Biochemist: The target is Mg-protoporphyrin IX methyl transferase from Methanomicrobia: MAESPIFEIFDGLPRQGPGNNKCTEKAFNLLSSLPAGTKILDIGCGVGMQTIHLAKICNDCHITATDIYQPFLDKLMENAVKEGFDDRITTVCASMDDLPFEAGEFDIIWSEGSIFVIGFEKGLNYWKQFLKDEGYIALTESTWFTDEPSSEVLQFWQDCYPDIKSIPDTEKVIMAVGYDLIDRFKLPASTWYDFYSHLEKRVDEISDNYKGNTDAETILSFNRKEIKIFREHPDEYGYTFFILQKNTNK

The starting design is a minibinder: MSEDSKELRRYLRRVLGIDEDDDGPPPFTFQIIIKINYLAKKAFGDRLDDEEIDELVDSFLSLFYGR

The two are predicted to dock like this:
Amino acid sequence: MAESPIFEIFDGLPRQGPGNNKCTEKAFNLLSSLPAGTKILDIGCGVGMQTIHLAKICNDCHITATDIYQPFLDKLMENAVKEGFDDRITTVCASMDDLPFEAGEFDIIWSEGSIFVIGFEKGLNYWKQFLKDEGYIALTESTWFTDEPSSEVLQFWQDCYPDIKSIPDTEKVIMAVGYDLIDRFKLPASTWYDFYSHLEKRVDEISDNYKGNTDAETILSFNRKEIKIFREHPDEYGYTFFILQKNTNK
Amino acid sequence: MSEDSKELRRYLRRVLGIDEDDDGPPPFTFQIIIKINYLAKKAFGDRLDDEEIDELVDSFLSLFYGR
Repeated sequence: MAESPIFEIFDGLPRQGPGNNKCTEKAFNLLSSLPAGTKILDIGCGVGMQTIHLAKICNDCHITATDIYQPFLDKLMENAVKEGFDDRITTVCASMDDLPFEAGEFDIIWSEGSIFVIGFEKGLNYWKQFLKDEGYIALTESTWFTDEPSSEVLQFWQDCYPDIKSIPDTEKVIMAVGYDLIDRFKLPASTWYDFYSHLEKRVDEISDNYKGNTDAETILSFNRKEIKIFREHPDEYGYTFFILQKNTNK
Repeated sequence: MSEDSKELRRYLRRVLGIDEDDDGPPPFTFQIIIKINYLAKKAFGDRLDDEEIDELVDSFLSLFYGR
């Protein structure tokens, strides 16, 4: 794993994708009528910057943070101990398609930028069982911001993630699965610029180590292409935060 | 499994730097998976159509998740 640049470029990054604490907090503040001792399941948590921020902004919440990659969970708990939130965070190493939780265990499911791993519709269907009646799910997903993406952007996403949908089409899937849409908002381009600034620095730092390695150079070149595409077309696509409520009438 | 399918799987293991006896699943984040999809289509797009490549990548990922 550490022998390929495809993973190495993410070593030490504060986030594994676009996002920030301000967006996490905005999404949390759109939830209402939360019970005392609210239980949150954070799926695909990574190193858990959002996990720790949720613990900070909701001092009565208990957060179960799950990821399949144990080193991410170790880093999360190290940071949680440092910030004094470890008594309200539990880590569980599990695959998001084989979760070891009870039916109806959680008030909120949280998932920033990770549901696509098992598929948006499949994930929403499978995760529903772990929510209490009228429980919430807050998640981010890649979406089109325009009906007419440029041909370069369209081809890039056809190669990378052909299932990307417009916001209205994503909302159709949400409702068909049996959730009510509470609210949604686009993540600002600054979250992408911030993430790509860190990624670009990492790519630059390690590029010399891989000179003459054709496979590695292709991987590093793709990262530069990805960054360039977004910087040239920031209005065409991005993450949308969706705030959903489980629909018990279905 | 066809020879192109076997060759694509070997290619992905090589460029990801993972072998058959790895200790556990790698961190397949969104940022990693879009790169896997791109690399597969760049390397095999003249031999397999997009749907075949998408299915093979999904099958490859399922070795580590239940995808």

How does it sit?

Structural biologist: Mostly through its second helix. The binder's Phe30 nestles among the target's Phe116, Trp157, Tyr161 and Tyr239, while its Ile32 meets the target's Ile6, Phe7 and Phe10. The first helix and the following loop add contacts alongside. Every structure and outcome here is computed, and none is confirmed by experiment.

Biochemist: With that design as the reference, what about Pro27 to Trp? This loop proline rests against the target's Phe7, Tyr69 and Phe72.

Structural biologist: The candidate ranks lower. Tryptophan keeps those partners and adds the target's Phe10, but the binder's Pro25 loses the target's Ile68. Proline's compact, rigid ring may set the loop's shape better.

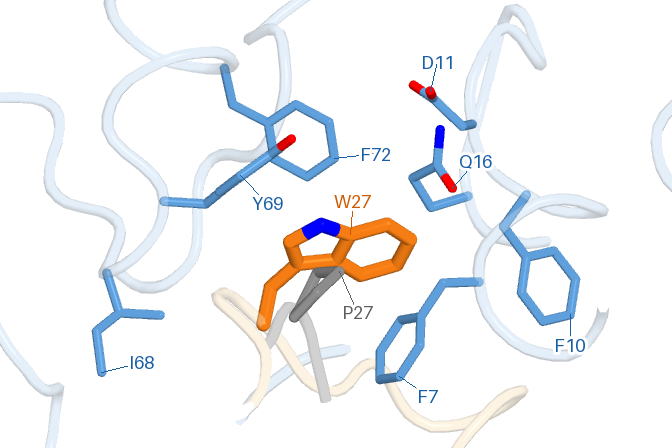
Pro27 to Trp near the target's Phe7, Tyr69 and Phe72, with the old side chain gray, the new one orange and target residues blue. Here and below, any dashes link polar atoms that lie close in one sampled model; some don't hold up in repeat predictions, and the text doesn't count them.

Biochemist: And Phe30 to Trp, in the target's aromatic pocket?

Structural biologist: That is predicted to diminish binding greatly. Tryptophan retains the target's Phe116 and Trp157 but loses Tyr161 and Tyr239, suggesting that the larger ring fits poorly.

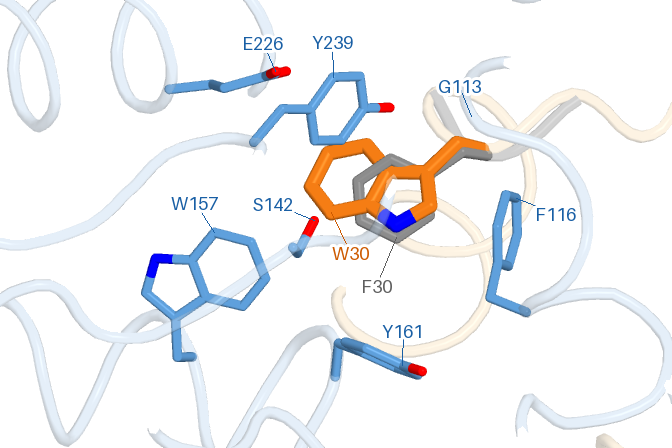
Phe30 to Trp among the target's Phe116, Trp157, Tyr161 and Tyr239.

Biochemist: Take Arg14 to Lys, Leu16 to Tyr, Gly17 to Met and Leu39 to Ile together. On the target, the arginine pairs with Asp215, the glycine grazes Ser4, and the leucines meet Ile6 and Phe7, and Thr218 and Ile219, respectively.

Structural biologist: They rank far lower. The salt bridge survives, but Tyr16 loses the target's Phe7, Ile39 loses its Thr218, and Met17 finds no steady partner. Poorer packing may be responsible, though no substitution is isolated.

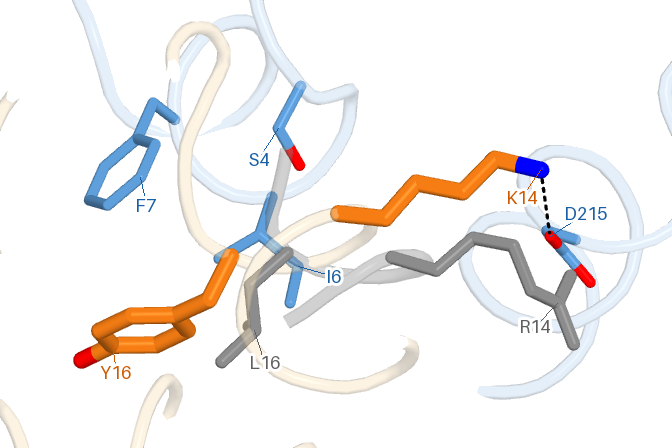
Leu16 to Tyr and Arg14 to Lys beside the target's Ile6, Phe7 and Asp215.

Biochemist: What about Arg14 to Gly, Leu16 to Phe, Pro25 to Asn and Phe30 to Leu? These involve the target's Asp215, its Ile6 and Phe7, its Ile68 and its aromatic pocket.

Structural biologist: This candidate ranks far lower, with no reliable placement on the target. Removing a salt bridge while reshaping several nonpolar contacts could be too much at once.

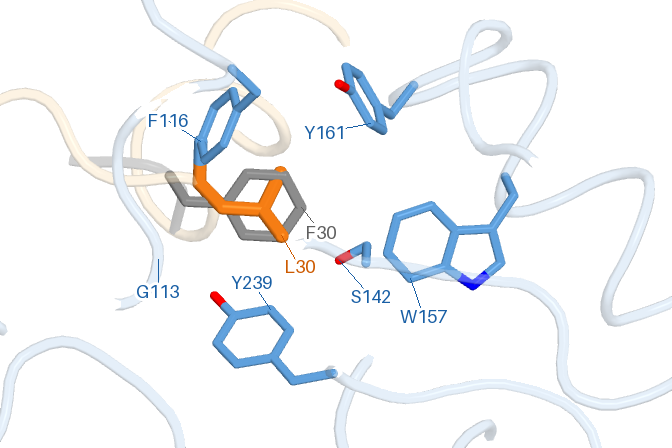
Phe30 to Leu near the target's Phe116, Trp157 and Tyr239.

Biochemist: Ile33 in the second helix touches the target's Phe116 and Val117. How does Ile33 to Val fare?

Structural biologist: It ranks about level, so the reference stays. Valine keeps the target's Phe116 and lets go of Val117, while the binder's Phe28 and Thr29 gain packing. A smaller nonpolar side chain seems sufficient.

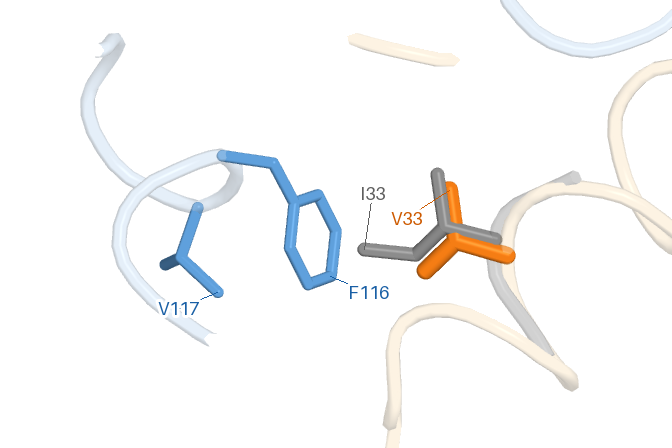
Ile33 to Val beside the target's Phe116 and Val117.

Biochemist: Consider Val15 to Lys, Gly17 to Asn, Gly24 to Tyr and Pro26 to Trp. The valine contacts the target's Ser4 and Asp215, the proline meets its Phe7, and the glycines contribute little contact.

Structural biologist: Predicted binding falls sharply, and the binder's position becomes uncertain. Replacing glycines and adding bulk might distort the loop, but the cause is unresolved.

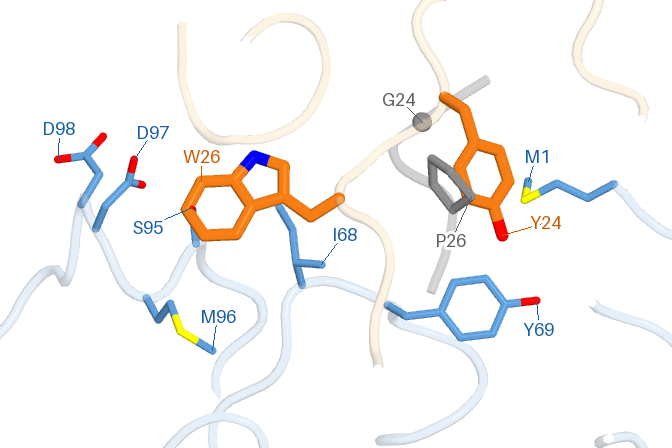
Pro26 to Trp and Gly24 to Tyr, laid onto the earlier design's pose, near the target's Ile68, Tyr69 and Asp97.

Biochemist: Lys41 hydrogen-bonds to the backbone of the target's Gln158 and lies against its Asp159. What does Lys41 to Ser do?

Structural biologist: It ranks lower. Serine loses the hydrogen bond and only brushes the target's Asp159. Lysine's reach probably matters, and its positive charge suits an acidic neighbor.

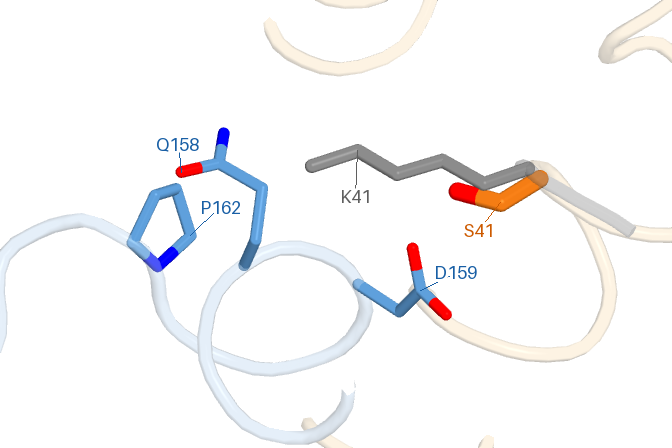
Lys41 to Ser near the target's Gln158 and Asp159.

Biochemist: Now Gln31 to Asp, Ile33 to Thr, Lys35 to Arg and Leu48 to Met. Gln31 and Lys35 both contact the target's Phe10 and Glu226, Ile33 meets its Phe116, and Leu48 has no steady partner.

Structural biologist: The combination ranks far lower and yields no trustworthy complex. An aspartate near the target's Glu226 could be repelled, and threonine makes a nonpolar contact more polar, but neither effect is isolated.

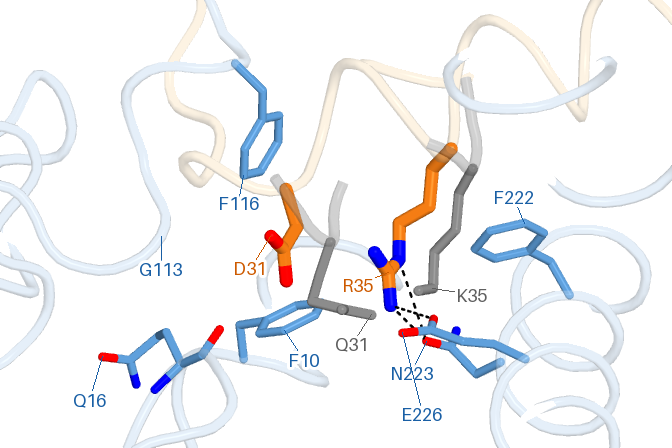
Lys35 to Arg and Gln31 to Asp near the target's Phe10, Asn223 and Glu226.

Biochemist: And Arg14 to Tyr, Gly17 to Thr, Pro25 to Asp and Phe28 to Arg? Arg14 pairs with the target's Asp215 and Pro25 meets its Ile68, while the other two only skim the surface.

Structural biologist: Together they are predicted to diminish binding severely, leaving the docking unresolved. Losing the salt bridge and putting charges beside nonpolar target residues are both plausible causes.

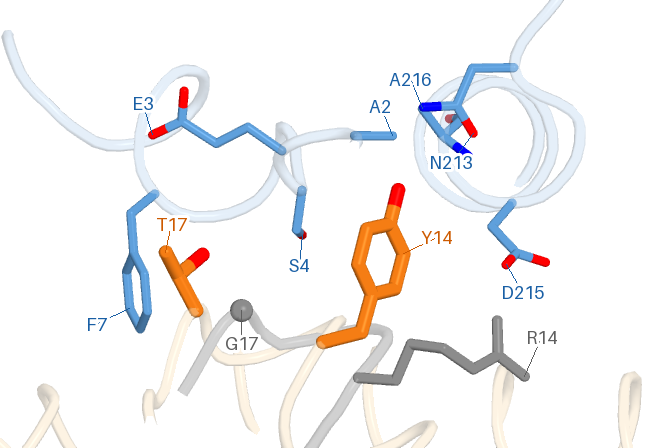
Arg14 to Tyr and Gly17 to Thr near the target's Ser4 and Asp215.

Biochemist: What about Leu39 to Lys alone, where leucine lies against the target's Thr218 and Ile219?

Structural biologist: It ranks far lower, and no convincing pose emerges. A charge probably sits badly on this largely nonpolar patch.

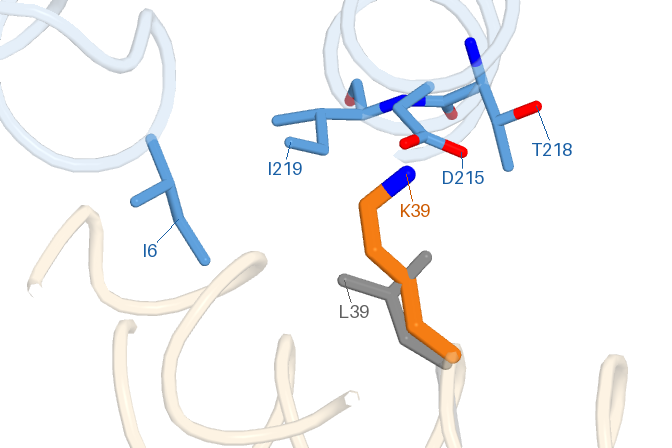
Leu39 to Lys, laid onto the earlier design's pose, beside the target's Thr218 and Ile219.

Biochemist: Pro26 in the loop rests on the target's Phe7. How about Pro26 to Gln?

Structural biologist: That is predicted to boost binding, and it becomes the reference. Glutamine itself hardly touches the target. However, the binder's Ile18 and Phe28 now pack against the target's Phe7, and its Pro25 reaches the target's Tyr69. Some hydrogen bonds elsewhere disappear, but a freer backbone may let these neighbors settle better.

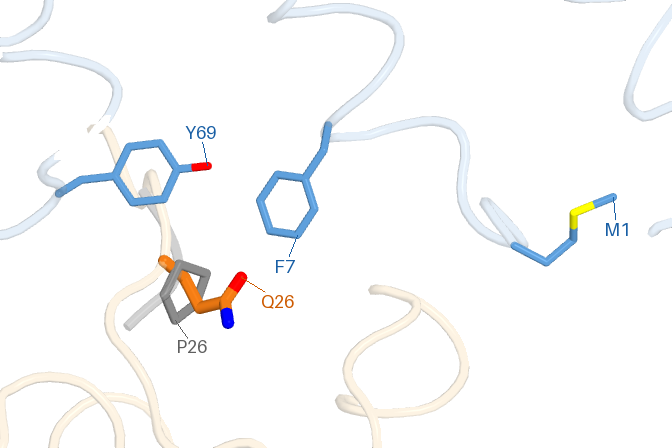
Pro26 to Gln near the target's Phe7 and Tyr69.

Biochemist: With Gln26 carried forward, what does Phe30 to Leu do by itself in the aromatic pocket?

Structural biologist: The candidate ranks lower. Leucine keeps the target's Phe116 and Tyr239 but loses Trp157 and Tyr161. Since tryptophan also sheds contacts here, the pocket seems matched to phenylalanine's size and flat shape.

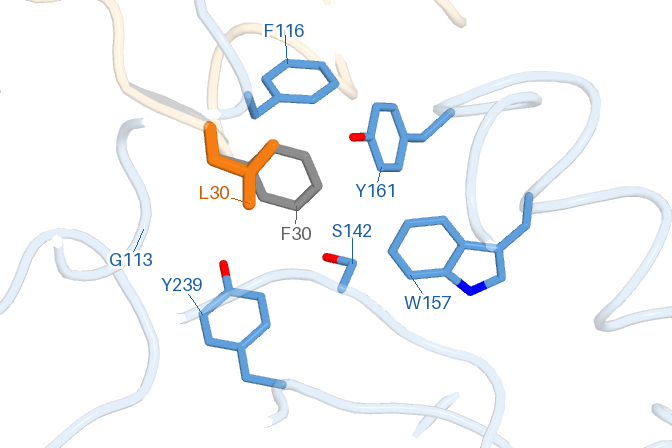
Phe30 to Leu among the target's Phe116, Trp157, Tyr161 and Tyr239.

Biochemist: Take Val15 to Ile, Ile33 to Val, Lys35 to Arg and Tyr38 to Trp. On the target, Val15 meets Ser4 and Asp215, Ile33 meets Phe116, and Tyr38 meets Phe222. Lys35 lies along Ile6, Phe10 and Phe222 and bonds to Asn223 and Glu226.

Structural biologist: This ranks higher, and all four enter the reference. Ile15 and Val33 keep the same partners, and Arg35 preserves the hydrogen bond and salt bridge while losing the target's Ile6. Trp38 spreads across the target's Asp159, Cys160, Thr218, Phe222 and Lys225. That broad ring is an appealing explanation, though the gain belongs to the whole set.

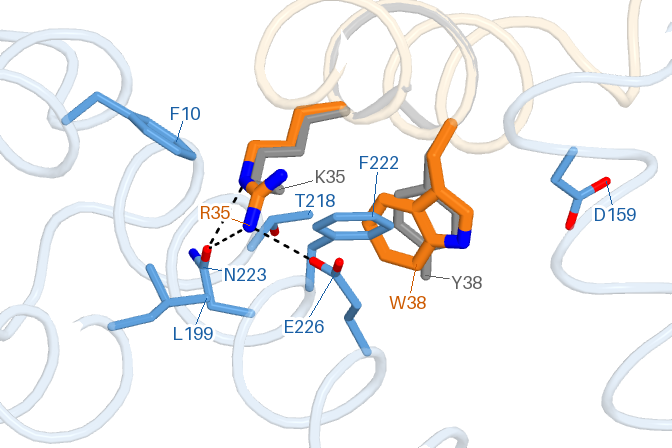
Lys35 to Arg and Tyr38 to Trp near the target's Asp159, Phe222, Asn223 and Glu226.

Biochemist: From there, consider Phe30 to Asp, Arg35 to Met, Trp38 to Phe and Leu39 to Phe. They involve the target's aromatic pocket, its Asn223 and Glu226, the surface around its Phe222, and its Thr218 and Ile219.

Structural biologist: Predicted binding diminishes. Asp30 hydrogen-bonds to the target's Tyr239 and the backbone around Ser114, but leaves Trp157 and Tyr161. Met35 lacks arginine's polar bonds, Phe38 loses the target's Thr218 and Lys225, and Phe39 adds its Phe222. The new contacts apparently fail to repay the losses.

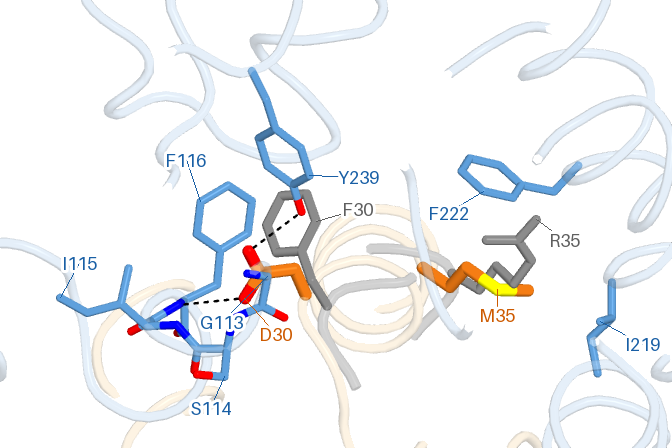
Phe30 to Asp and Arg35 to Met near the target's Ser114, Phe116, Phe222 and Tyr239.

Biochemist: Gln31 now touches the target's Phe10 and Phe195 and hydrogen-bonds to its Tyr239. What about Gln31 to Ser?

Structural biologist: The ranking is essentially unchanged, and glutamine stays. Serine keeps the target's Phe10 and bonds to the backbone of its Gln16 instead. One neutral polar group can seemingly stand in for another.

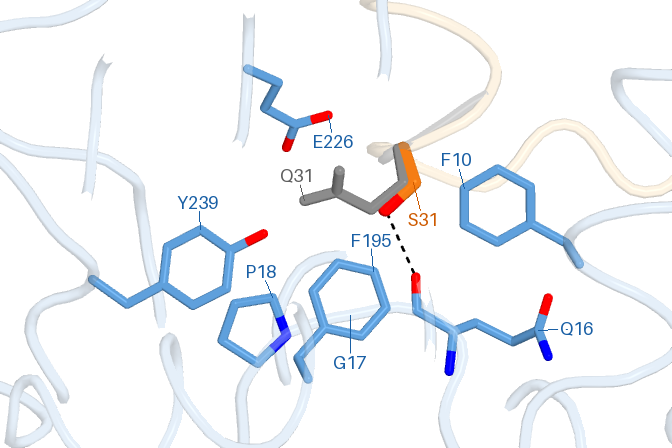
Gln31 to Ser near the target's Phe10, Gln16 and Tyr239.

Biochemist: And Pro25 to Arg, Arg35 to Asn, Phe64 to Ile and Gly66 to Tyr? Pro25 meets the target's Ile68 and Tyr69, Arg35 bonds to its Asn223 and Glu226, and the others graze its Ile68.

Structural biologist: That candidate ranks lower. Arg25 loses the target's Tyr69, and Asn35 trades arginine's bonds for one to the backbone of the target's Ile219. Ile64 and Tyr66 offer little contact. The missing salt bridge may contribute.

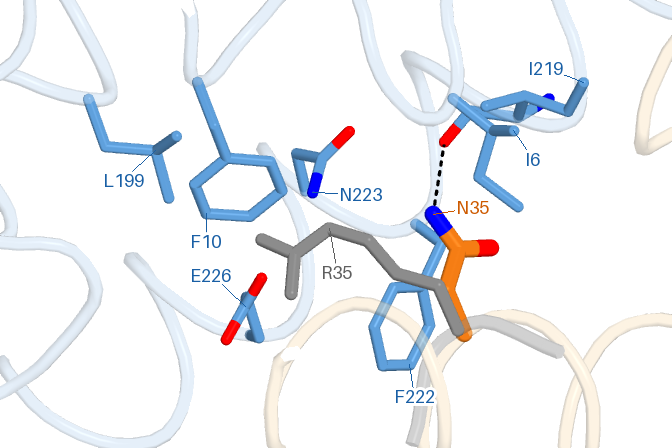
Arg35 to Asn near the target's Ile219, Asn223 and Glu226.

Biochemist: What about Pro25 to Met, Val33 to Tyr, Arg35 to Phe and Lys41 to His? Their target partners include Tyr69, Phe116, Glu226 and Gln158, respectively.

Structural biologist: They rank far lower, without a dependable binding arrangement. Crowding by the new rings and the loss of positive charges are possible reasons.

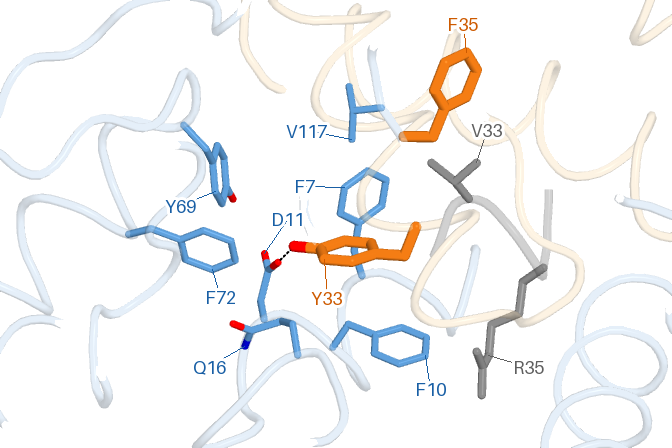
Val33 to Tyr and Arg35 to Phe, shown with the target's Phe7, Phe10, Phe72 and Val117.

Biochemist: Consider Ile15 to Val, Pro25 to Val, Gln26 to Asn and Leu39 to Phe. On the target, Ile15 meets Ser4 and Asp215, Pro25 meets Ile68 and Tyr69, Gln26 brushes Phe7 and Tyr69, and Leu39 meets Thr218 and Ile219.

Structural biologist: This is predicted to diminish binding greatly, although all four positions keep their partners. Elsewhere, the binder's Lys42 loses the target's Thr218, and its Tyr65 loses a backbone bond to the target's Ser95. The contacts don't explain so large a drop.

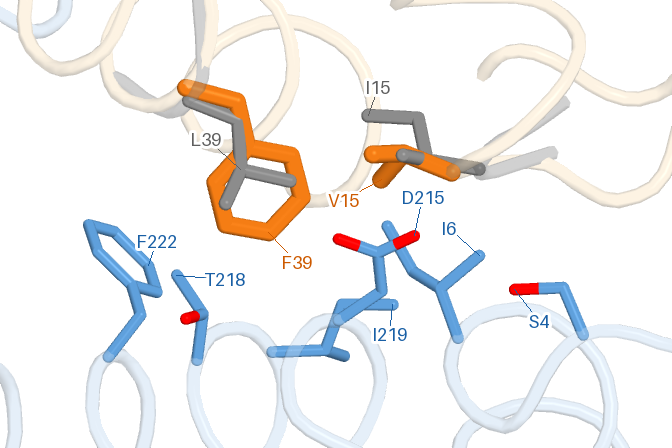
Ile15 to Val and Leu39 to Phe near the target's Asp215, Thr218 and Ile219.

Biochemist: Which design comes out best overall?

Structural biologist: The one carrying Val15 to Ile, Pro26 to Gln, Ile33 to Val, Lys35 to Arg and Tyr38 to Trp. It ranks far higher than the start, with a confidently predicted interface.

Its sequence is: MSEDSKELRRYLRRILGIDEDDDGPQPFTFQIVIRINWLAKKAFGDRLDDEEIDELVDSFLSLFYGR

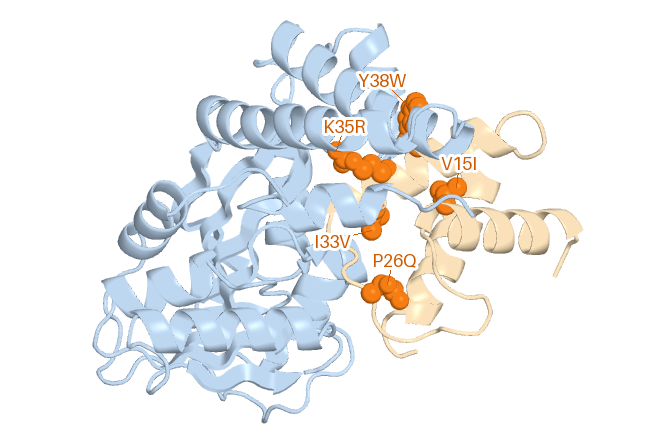
The final complex, with the target pale blue, the binder pale orange and side chains that differ from the start as orange spheres.

Biochemist: So what does this target want from a binder?

Structural biologist: The predictions favor a helix anchored by Phe30 in the target's aromatic pocket and Leu39 against its Thr218 and Ile219, with Leu16 and Ile32 covering its Ile6 and Phe7. They favor long, positive side chains at binder positions 35 and 41, toward the target's Glu226 and Asp159, and Trp38 across its Phe222, though the evidence for 35 and 38 comes from combined substitutions.

In the binder's loop, Pro27 is preferred over tryptophan, and Gln26 over proline. Position 31 accepts glutamine or serine, and position 33 isoleucine or valine. The predictions argue against resizing Phe30, putting lysine at 39 or shortening Lys41. Every candidate that replaces Gly17 or Pro25 also ranks lower, though always alongside other changes, so those residues are best treated cautiously.